An arginine on a helix of the target, an HPt domain-containing protein, lies where both helices of a 66-residue minibinder meet its surface.

Target sequence: MQQIAVLDIEEKVRLESDRLVELYAQLGETGAQDVVCRAMEELAVRLARIDEAFRTCKLSALHKGAKGLIGIAEQVGMQRLADVARDVCACAEDPDPVALGATMARLQRVGDRSLTAVWDLQDLSV

Starting binder: MSDDEIIDALEDIQSYLIRSFLRRSPYMSPEKKKKEQKEARKIIRLLEFIIDRLRRIFRRRRRRRQ

Predicted complex (target, then binder):
């Protein structure tokens, strides 16, 4: 009987780490921490605004907010968050209430996990 | 497999379903689109229910350990 090797699936975490390493290499520790801190504040504000736009059925504002979130999330290596934000944009362009609602719930969950994960890394860094 | 990895996997399945529908829907007849949308909504709702229940269970387990 031959056993098939099981592959590791760690790509999502690796992408976030690679981006943070690049920031530290380019800006140094203090500069990179400043950029990350400001991006996290901006991400939190944008996530709240996106949620409000969804709750008030303002699809244009929802689309615009989600599109802006993509760039900021990628800047700090939050690739999974950026991917969900792209899904929100796609759902807002051809809206289905069930698909958009599920995607918005996922945005909130991934947003919370992403901000917490980066916050924890900054507490442990230095 | 961690609690967060379980939730991620379920979310990946849901995302795949939604993206697959969105890619195909412009090329469907109205009748096929309505049928597939109805079936996709059932699965999306089931996944949301499962994710919500598991998140509640995982939070309770963490509080008991602490």
């Amino acid at each position: 009987m031959q056993q098939i090797a099981v592959l590791d699936i760690e790509e999502k975490v690796r992408l976030e780490s690679d981006r943070l390493v690049e920031l530290y290499a380019q800006l140094g520790e203090t500069g990179a921490q400043d950029v990350v801190c400001r991006a996290m504040e901006e991400l939190a504000v944008r996530l709240a605004r996106i949620d409000e736009a969804f709750r008030t059925c303002k699809l244009s504002a929802l689309h615009k907010g989600a599109k802006g979130l993509i760039g900021i999330a990628e800047q700090v290596g939050m690739q999974r968050l950026a991917d969900v934000a792209r899904d929100v944009c796609a759902c807002a362009e051809d809206p289905d209430p069930v698909a958009l609602g599920a995607t918005m719930a996922r945005l909130q969950r991934v947003g919370d996990r992403s901000l917490t994960a980066v916050w924890d890394l900054q507490d442990l860094s230095v | 497999m961690s609690d967060d990895e379980i939730i991620d996997a379920l979310e990946d399945i849901q995302s795949y379903l939604i993206r697959s529908f969105l890619r195909r829907s412009p090329y469907m007849s109205p009748e096929k689109k309505k049928k597939e949308q109805k079936e996709a909504r059932k699965i999306i709702r089931l996944l949301e229910f499962i994710i919500d229940r598991l998140r509640r269970i995982f939070r309770r387990r963490r509080r008991r350990r602490q």

That arginine is R109, which forms a basic patch with R80 and R113. Elsewhere the target offers the acidic D87, a loop carrying D94 and D96, and small nonpolar residues including A90, V98, A99 and A102. All structures and binding outcomes here are computed predictions, not measurements. Each step alters the reference, meaning the best design so far, which at first is the starting binder.

## Step 1: I51V

Bearing the I51V substitution, the binder is predicted to bind the target less strongly. In the reference, I51 on helix 2 rests against target R109. Valine is a carbon shorter and may cover the arginine's aliphatic stem less well, but the variant has no reliable pose to confirm this.

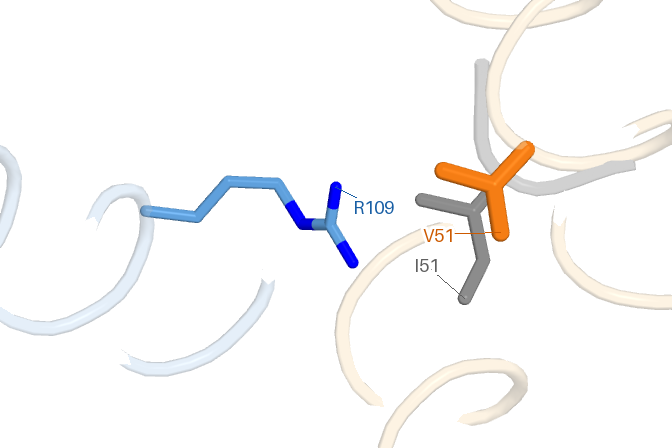
I51V beside target R109, with the old side chain in gray, the new one in orange and target residues in blue. Only one of the repeated predictions is pictured each time, with dashes for its possible hydrogen bonds; the discussion ignores those that don't recur across predictions.

## Step 2: I7W

I7W is a predicted regression from the reference. Binder I7, on helix 1, only grazes target R113. The much larger tryptophan cannot be placed with confidence, and so light an original contact does little to explain the loss.

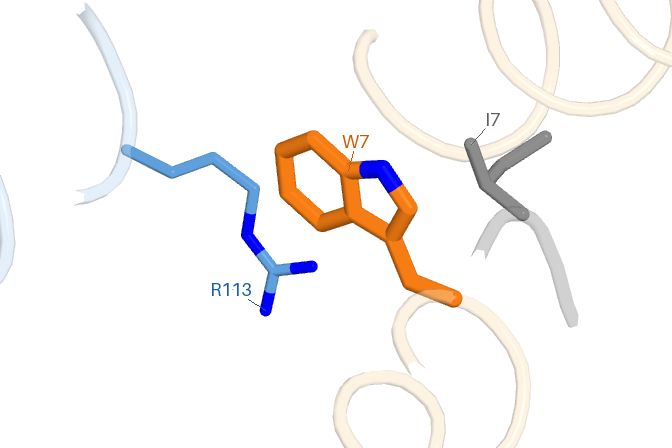
I7W beside target R113.

## Step 3: I7D and R41N

Together, I7D and R41N seem to diminish modelled affinity. Binder R41, on helix 2, forms a salt bridge with target D96 and leans on V98. Asparagine gives up that charge, while aspartate brings an acid to position 7, near target R113. The variant's placement is uncertain, and neither substitution can be singled out.

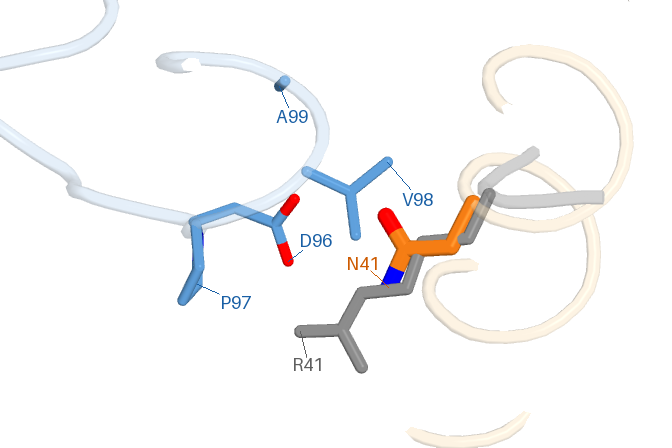
R41N laid onto the earlier design's pose, with target D96, P97, V98 and A99.

## Step 4: I18A and R41A

With I18A and R41A, the binder is expected to hold the target less strongly. In the reference, binder I18 sits against target A99, and binder R41 reaches the nearby D96 and V98. No dependable pose emerges, but trimming both to alanine plausibly leaves this stretch of the target poorly covered.

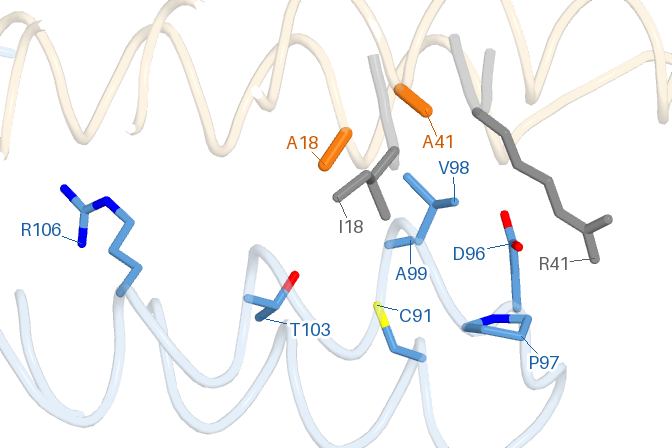
I18A and R41A, with target residues including C91, D96, V98 and A99.

## Step 5: Q14M and S15R

The pair Q14M and S15R marks a computed decline from the reference. Binder Q14 brushes target A102, R106 and R109, and binder S15 hydrogen-bonds to target D87. Arginine could in principle pair with that aspartate, but it may be too bulky here, or too near target R106. With an unsettled pose and a second substitution, this remains an inference.

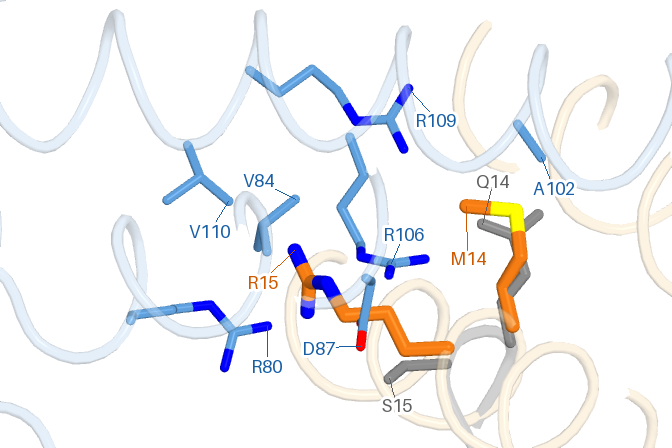
Q14M and S15R laid onto the earlier design's pose, with target residues including D87, A102, R106 and R109.

## Step 6: Q14L and I51E

Q14L with I51E appears to lower predicted affinity. Leucine removes the polar amide from binder position 14, and glutamate replaces the nonpolar side chain lying against target R109. An acid beside an arginine looks attractive, yet the variant yields no trustworthy pose in which to see a salt bridge. Either substitution could carry the cost.

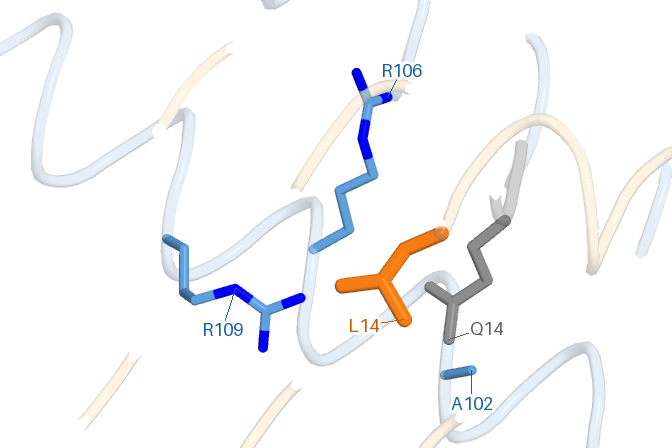
Q14L with target A102, R106 and R109.

## Step 7: R45F and E48F

Carrying R45F and E48F, the binder is modelled as binding less strongly. Binder R45 lies against target V98, while binder E48 touches A102 and forms a salt bridge with R109. Where the new rings would sit is unclear. Phenylalanine cannot replace the charge pairing with R109, which may account for part of the loss.

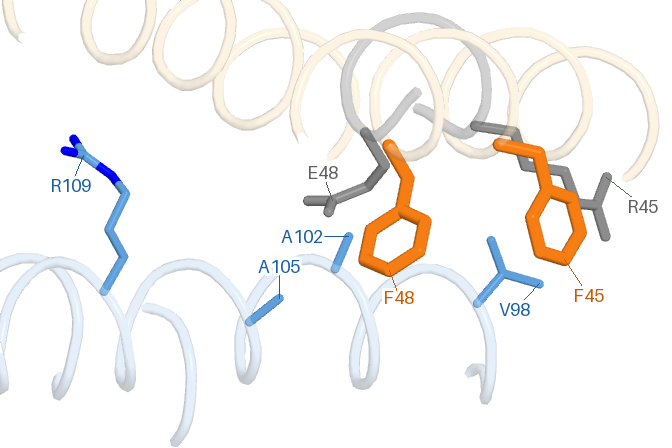
R45F and E48F with target V98, A102, A105 and R109.

## Step 8: R41M and E48A

R41M with E48A falls behind the reference in predicted binding. Both substitutions remove a charge that is paired with the target, binder R41 with D96 and binder E48 with R109, and the resulting complex is poorly defined. This is another losing variant without E48, which suggests that the acid matters, although neither variant isolates it.

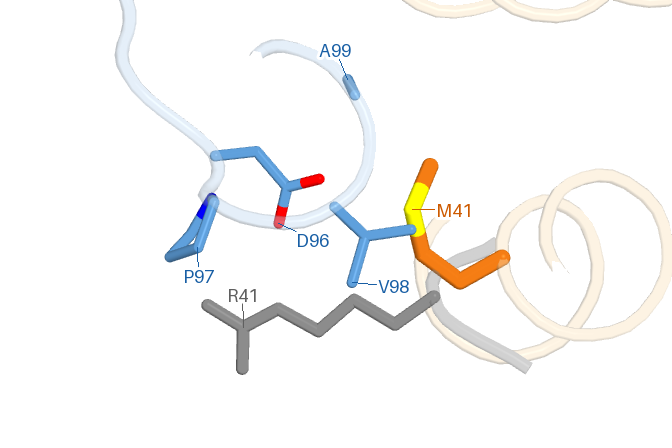
R41M with target D96, P97, V98 and A99.

## Step 9: E11F

E11F seems to weaken computed affinity. Binder E11 reaches from helix 1 into the target's basic patch, forming salt bridges with R80, R109 and R113 and lying against R106 and R109. The variant has no clear binding position. Since the substitution stands alone, the likely lesson is that this arginine cluster prefers a negative charge to an aromatic ring.

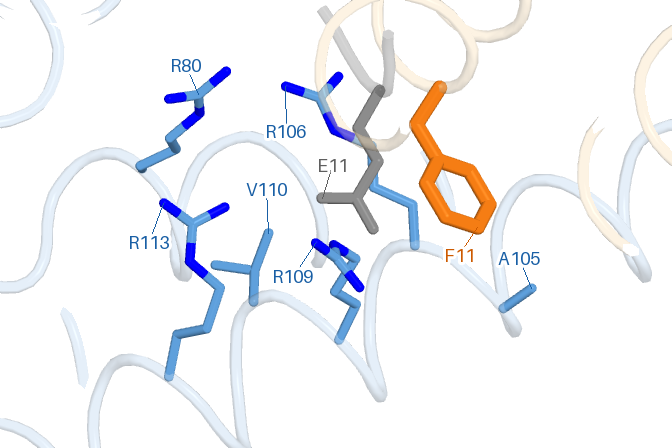
E11F with target residues including R80, R106, R109 and R113.

## Step 10: D8E and Q37R

Bearing D8E and Q37R, the binder is predicted to bind the target far more strongly, and this design becomes the reference. Binder E8 keeps the aspartate's packing against target R80 and its salt bridges with R80 and R113, though a backbone hydrogen bond to R80 is gone. On helix 2, Q37 offers only a hydrogen bond to target D96, whereas R37 lies against D96 and forms salt bridges with both D94 and D96.

A long, positive side chain suits this acidic loop, and the longer acid may reach the basic patch more comfortably. The new contacts appear at position 37, but the gain belongs to the pair.

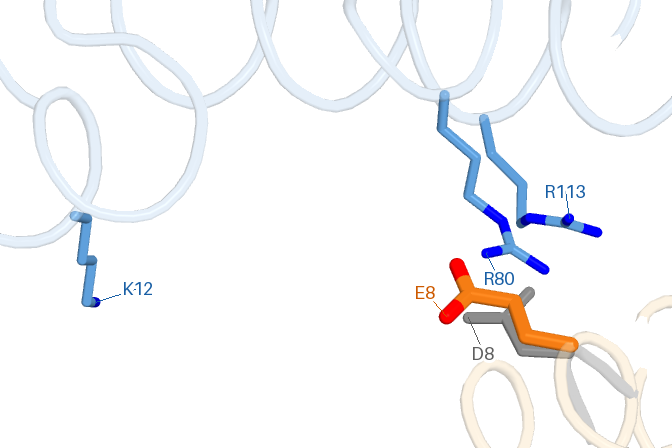
D8E with target K12, R80 and R113.

## Step 11: D4W and I7D

D4W with I7D is a large predicted regression from the new reference. Binder D4 and I7 each make only glancing contact with target R113, and the variant cannot be reliably positioned. These contacts do not explain a loss of this size. I7D also features in step 3, but there too it has a partner.

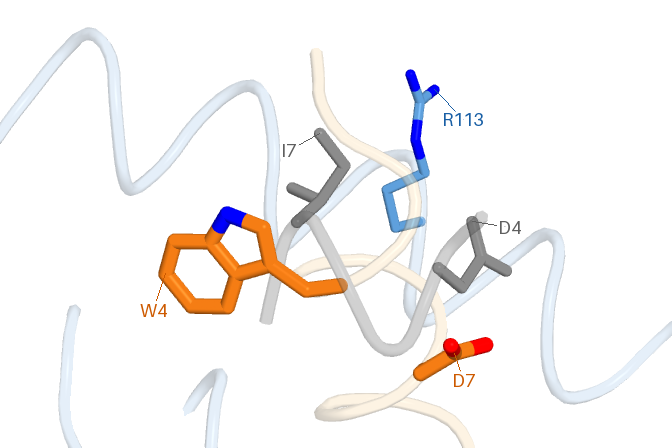
D4W and I7D beside target R113.

## Step 12: R45F

R45F on its own appears to reduce modelled affinity. The phenylalanine rests on target V98 as the arginine does, so the ring finds no new partner. Elsewhere, binder R37 loses its salt bridge with target D94. A nonpolar ring looks a natural match for valine, but it may shift helix 2 enough to disturb the pairing at the loop.

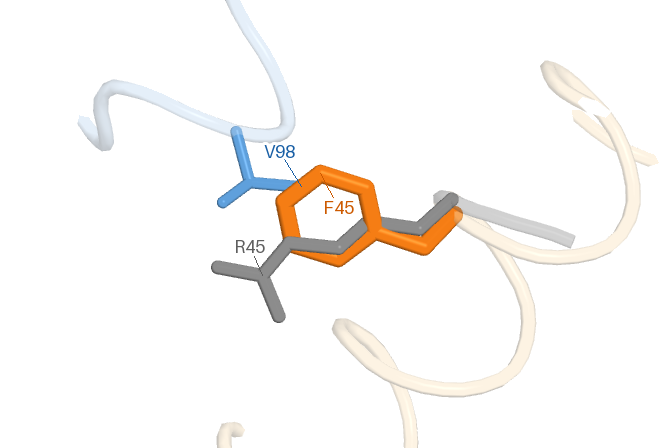
R45F beside target V98.

## Step 13: S15A

With S15A, the binder is expected to bind more strongly, and the substitution joins D8E and Q37R in the reference. By this stage binder S15 no longer shows its starting hydrogen bond to target D87 and merely skims D87 and R106. Alanine does the same, so the contacts do not explain the gain. It may stabilize helix 1, since alanine favors helices more than serine does, while staying small enough to fit.

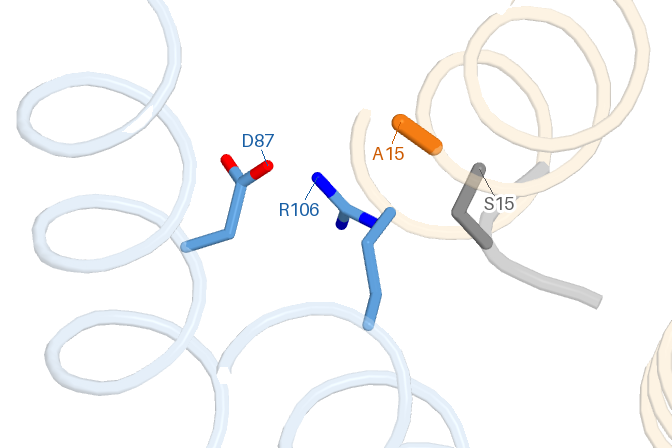
S15A with target D87 and R106.

## Step 14: Q14A and R19Q

Q14A with R19Q drops far below the reference in computed binding. Binder R19 lies along target D87 and forms a salt bridge with it, despite sitting near the like charge of target R106. Glutamine would relieve that repulsion but forfeit the bridge, and alanine shortens the side chain that brushes target A102, R106 and R109. The lost bridge is a plausible cause, although the pose is unresolved and Q14A may contribute.

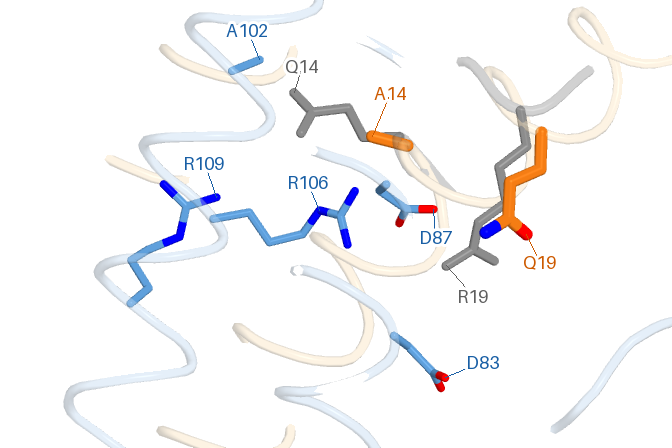
Q14A and R19Q laid onto the earlier design's pose, with target D83, D87, A102, R106 and R109.

## Step 15: R41S

R41S seems to leave predicted affinity about intact, and the reference keeps R41. Serine still touches target V98, but the salt bridge with D96 disappears, as does the contact between binder L22 and target D94. The bridge therefore looks dispensable here, perhaps because binder K33 and R37 already supply positive charge to the loop. This cautions against blaming position 41 for steps 3, 4 and 8, though those designs lack R37.

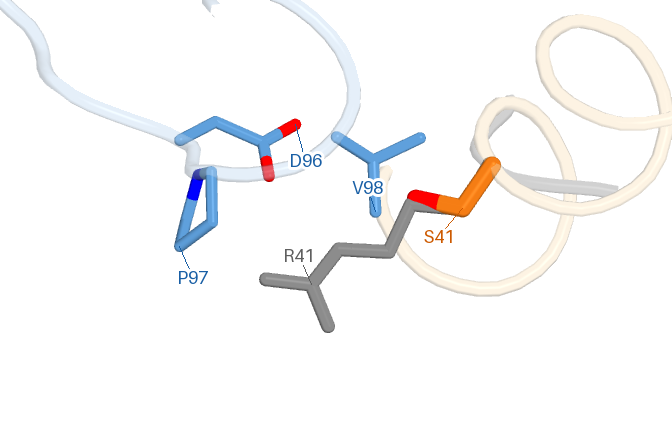
R41S with target D96, P97 and V98.

## Step 16: E8M and R41H

Carrying E8M and R41H, the binder shows essentially unchanged modelled binding strength, and neither substitution is kept. Binder M8 stays against target R80 but loses the salt bridge with R113. Binder H41 trades the salt bridge with target D96 for a hydrogen bond and touches both D96 and V98, while binder L22 loses contact with target C91 and D94. Side-chain reach may matter more than charge at position 8, unless the two substitutions offset each other.

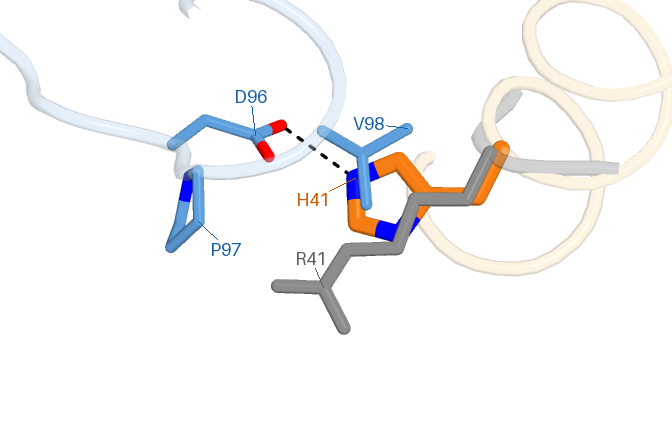
R41H with target D96, P97 and V98.

## Step 17: A15M

A15M is a steep predicted decline from the reference. Where alanine scarcely meets target D87 and R106, methionine presses against both. Binder E11 and D12 gain salt bridges with R106, while binder R55 comes close to the like charge of target R109. The added contacts thus accompany a poorer design. The larger side chain may wedge the helices into a less favorable fit, which would agree with the loss seen for the S15R pair.

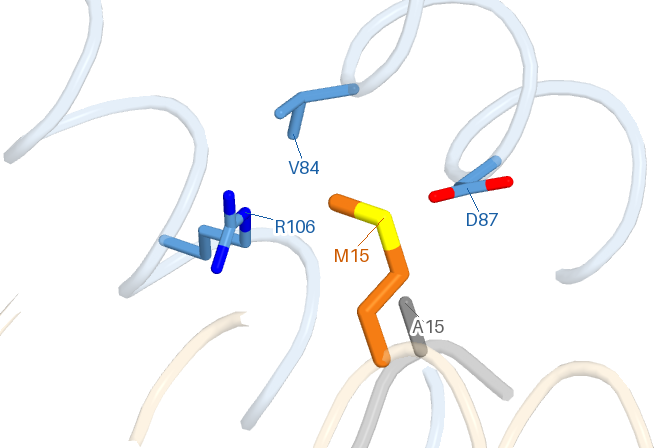
A15M with target V84, D87 and R106.

## Step 18: E5D and R37K

E5D with R37K appears to diminish computed affinity, so the reference stands. Binder E5 has no steady target contact, and D5 only grazes target K12. Binder R37 bridges to target D94 and rests on D96, whereas K37 hardly reaches D96 and makes no bridge. Binder L22 also loses contact with D94. Since lysine keeps the charge, arginine's reach and broad guanidinium group may be what suits the loop, though E5D cannot be excluded.

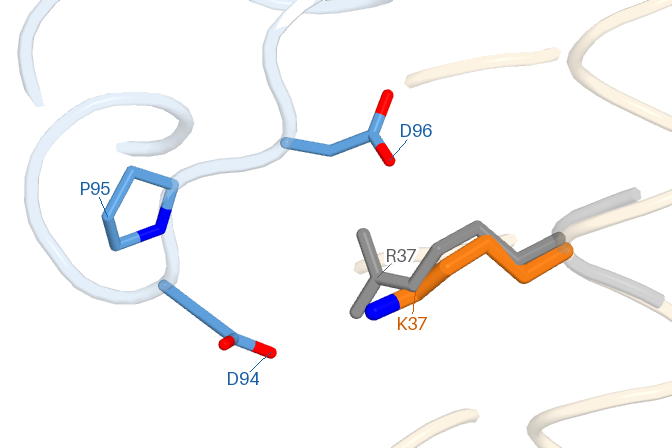
R37K with target D94, P95 and D96.

## The final design and what the target favors

The best design overall carries D8E, S15A and Q37R. It is predicted to bind far better than the starting binder, and its interface is modelled with confidence.

Final binder: MSDDEIIEALEDIQAYLIRSFLRRSPYMSPEKKKKERKEARKIIRLLEFIIDRLRRIFRRRRRRRQ

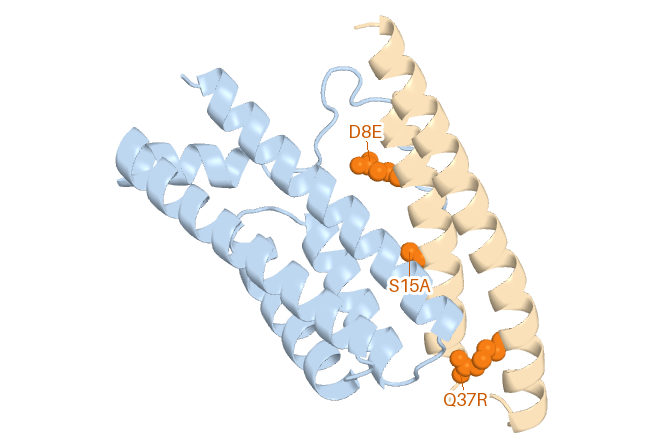
The whole final complex, with the target in pale blue, the binder in pale orange and the side chains of D8E, S15A and Q37R as orange spheres.

The predictions favor a binder that matches the target's charged patches. On helix 1, E8, E11 and D12 present acids to the target's R80, R109 and R113 cluster. The clearest case for an acid is E11, whereas position 8 accepts methionine alongside R41H. From helix 2, E48 pairs with target R109 and I51 lies against it, with isoleucine preferred to valine.

At the target's acidic residues, the predictions favor binder arginines: R37 at the loop bearing D94 and D96, and R19 at D87. The support for both comes from paired substitutions. Binder position 41 is more permissive when R37 is present, and position 15 does best with a small side chain, alanine above serine. Binder I18, L22 and I44 provide nonpolar cover for target A90, C91, V98 and A99, though none is tested alone.

The substitutions to avoid, on these predictions, are a bulky residue at binder position 15 and the aromatic rings tried at positions 7, 11 and 45. Neutralizing R19 or E48, replacing Q14, or exchanging R37 for lysine also warrants caution, since each appears only in losing pairs.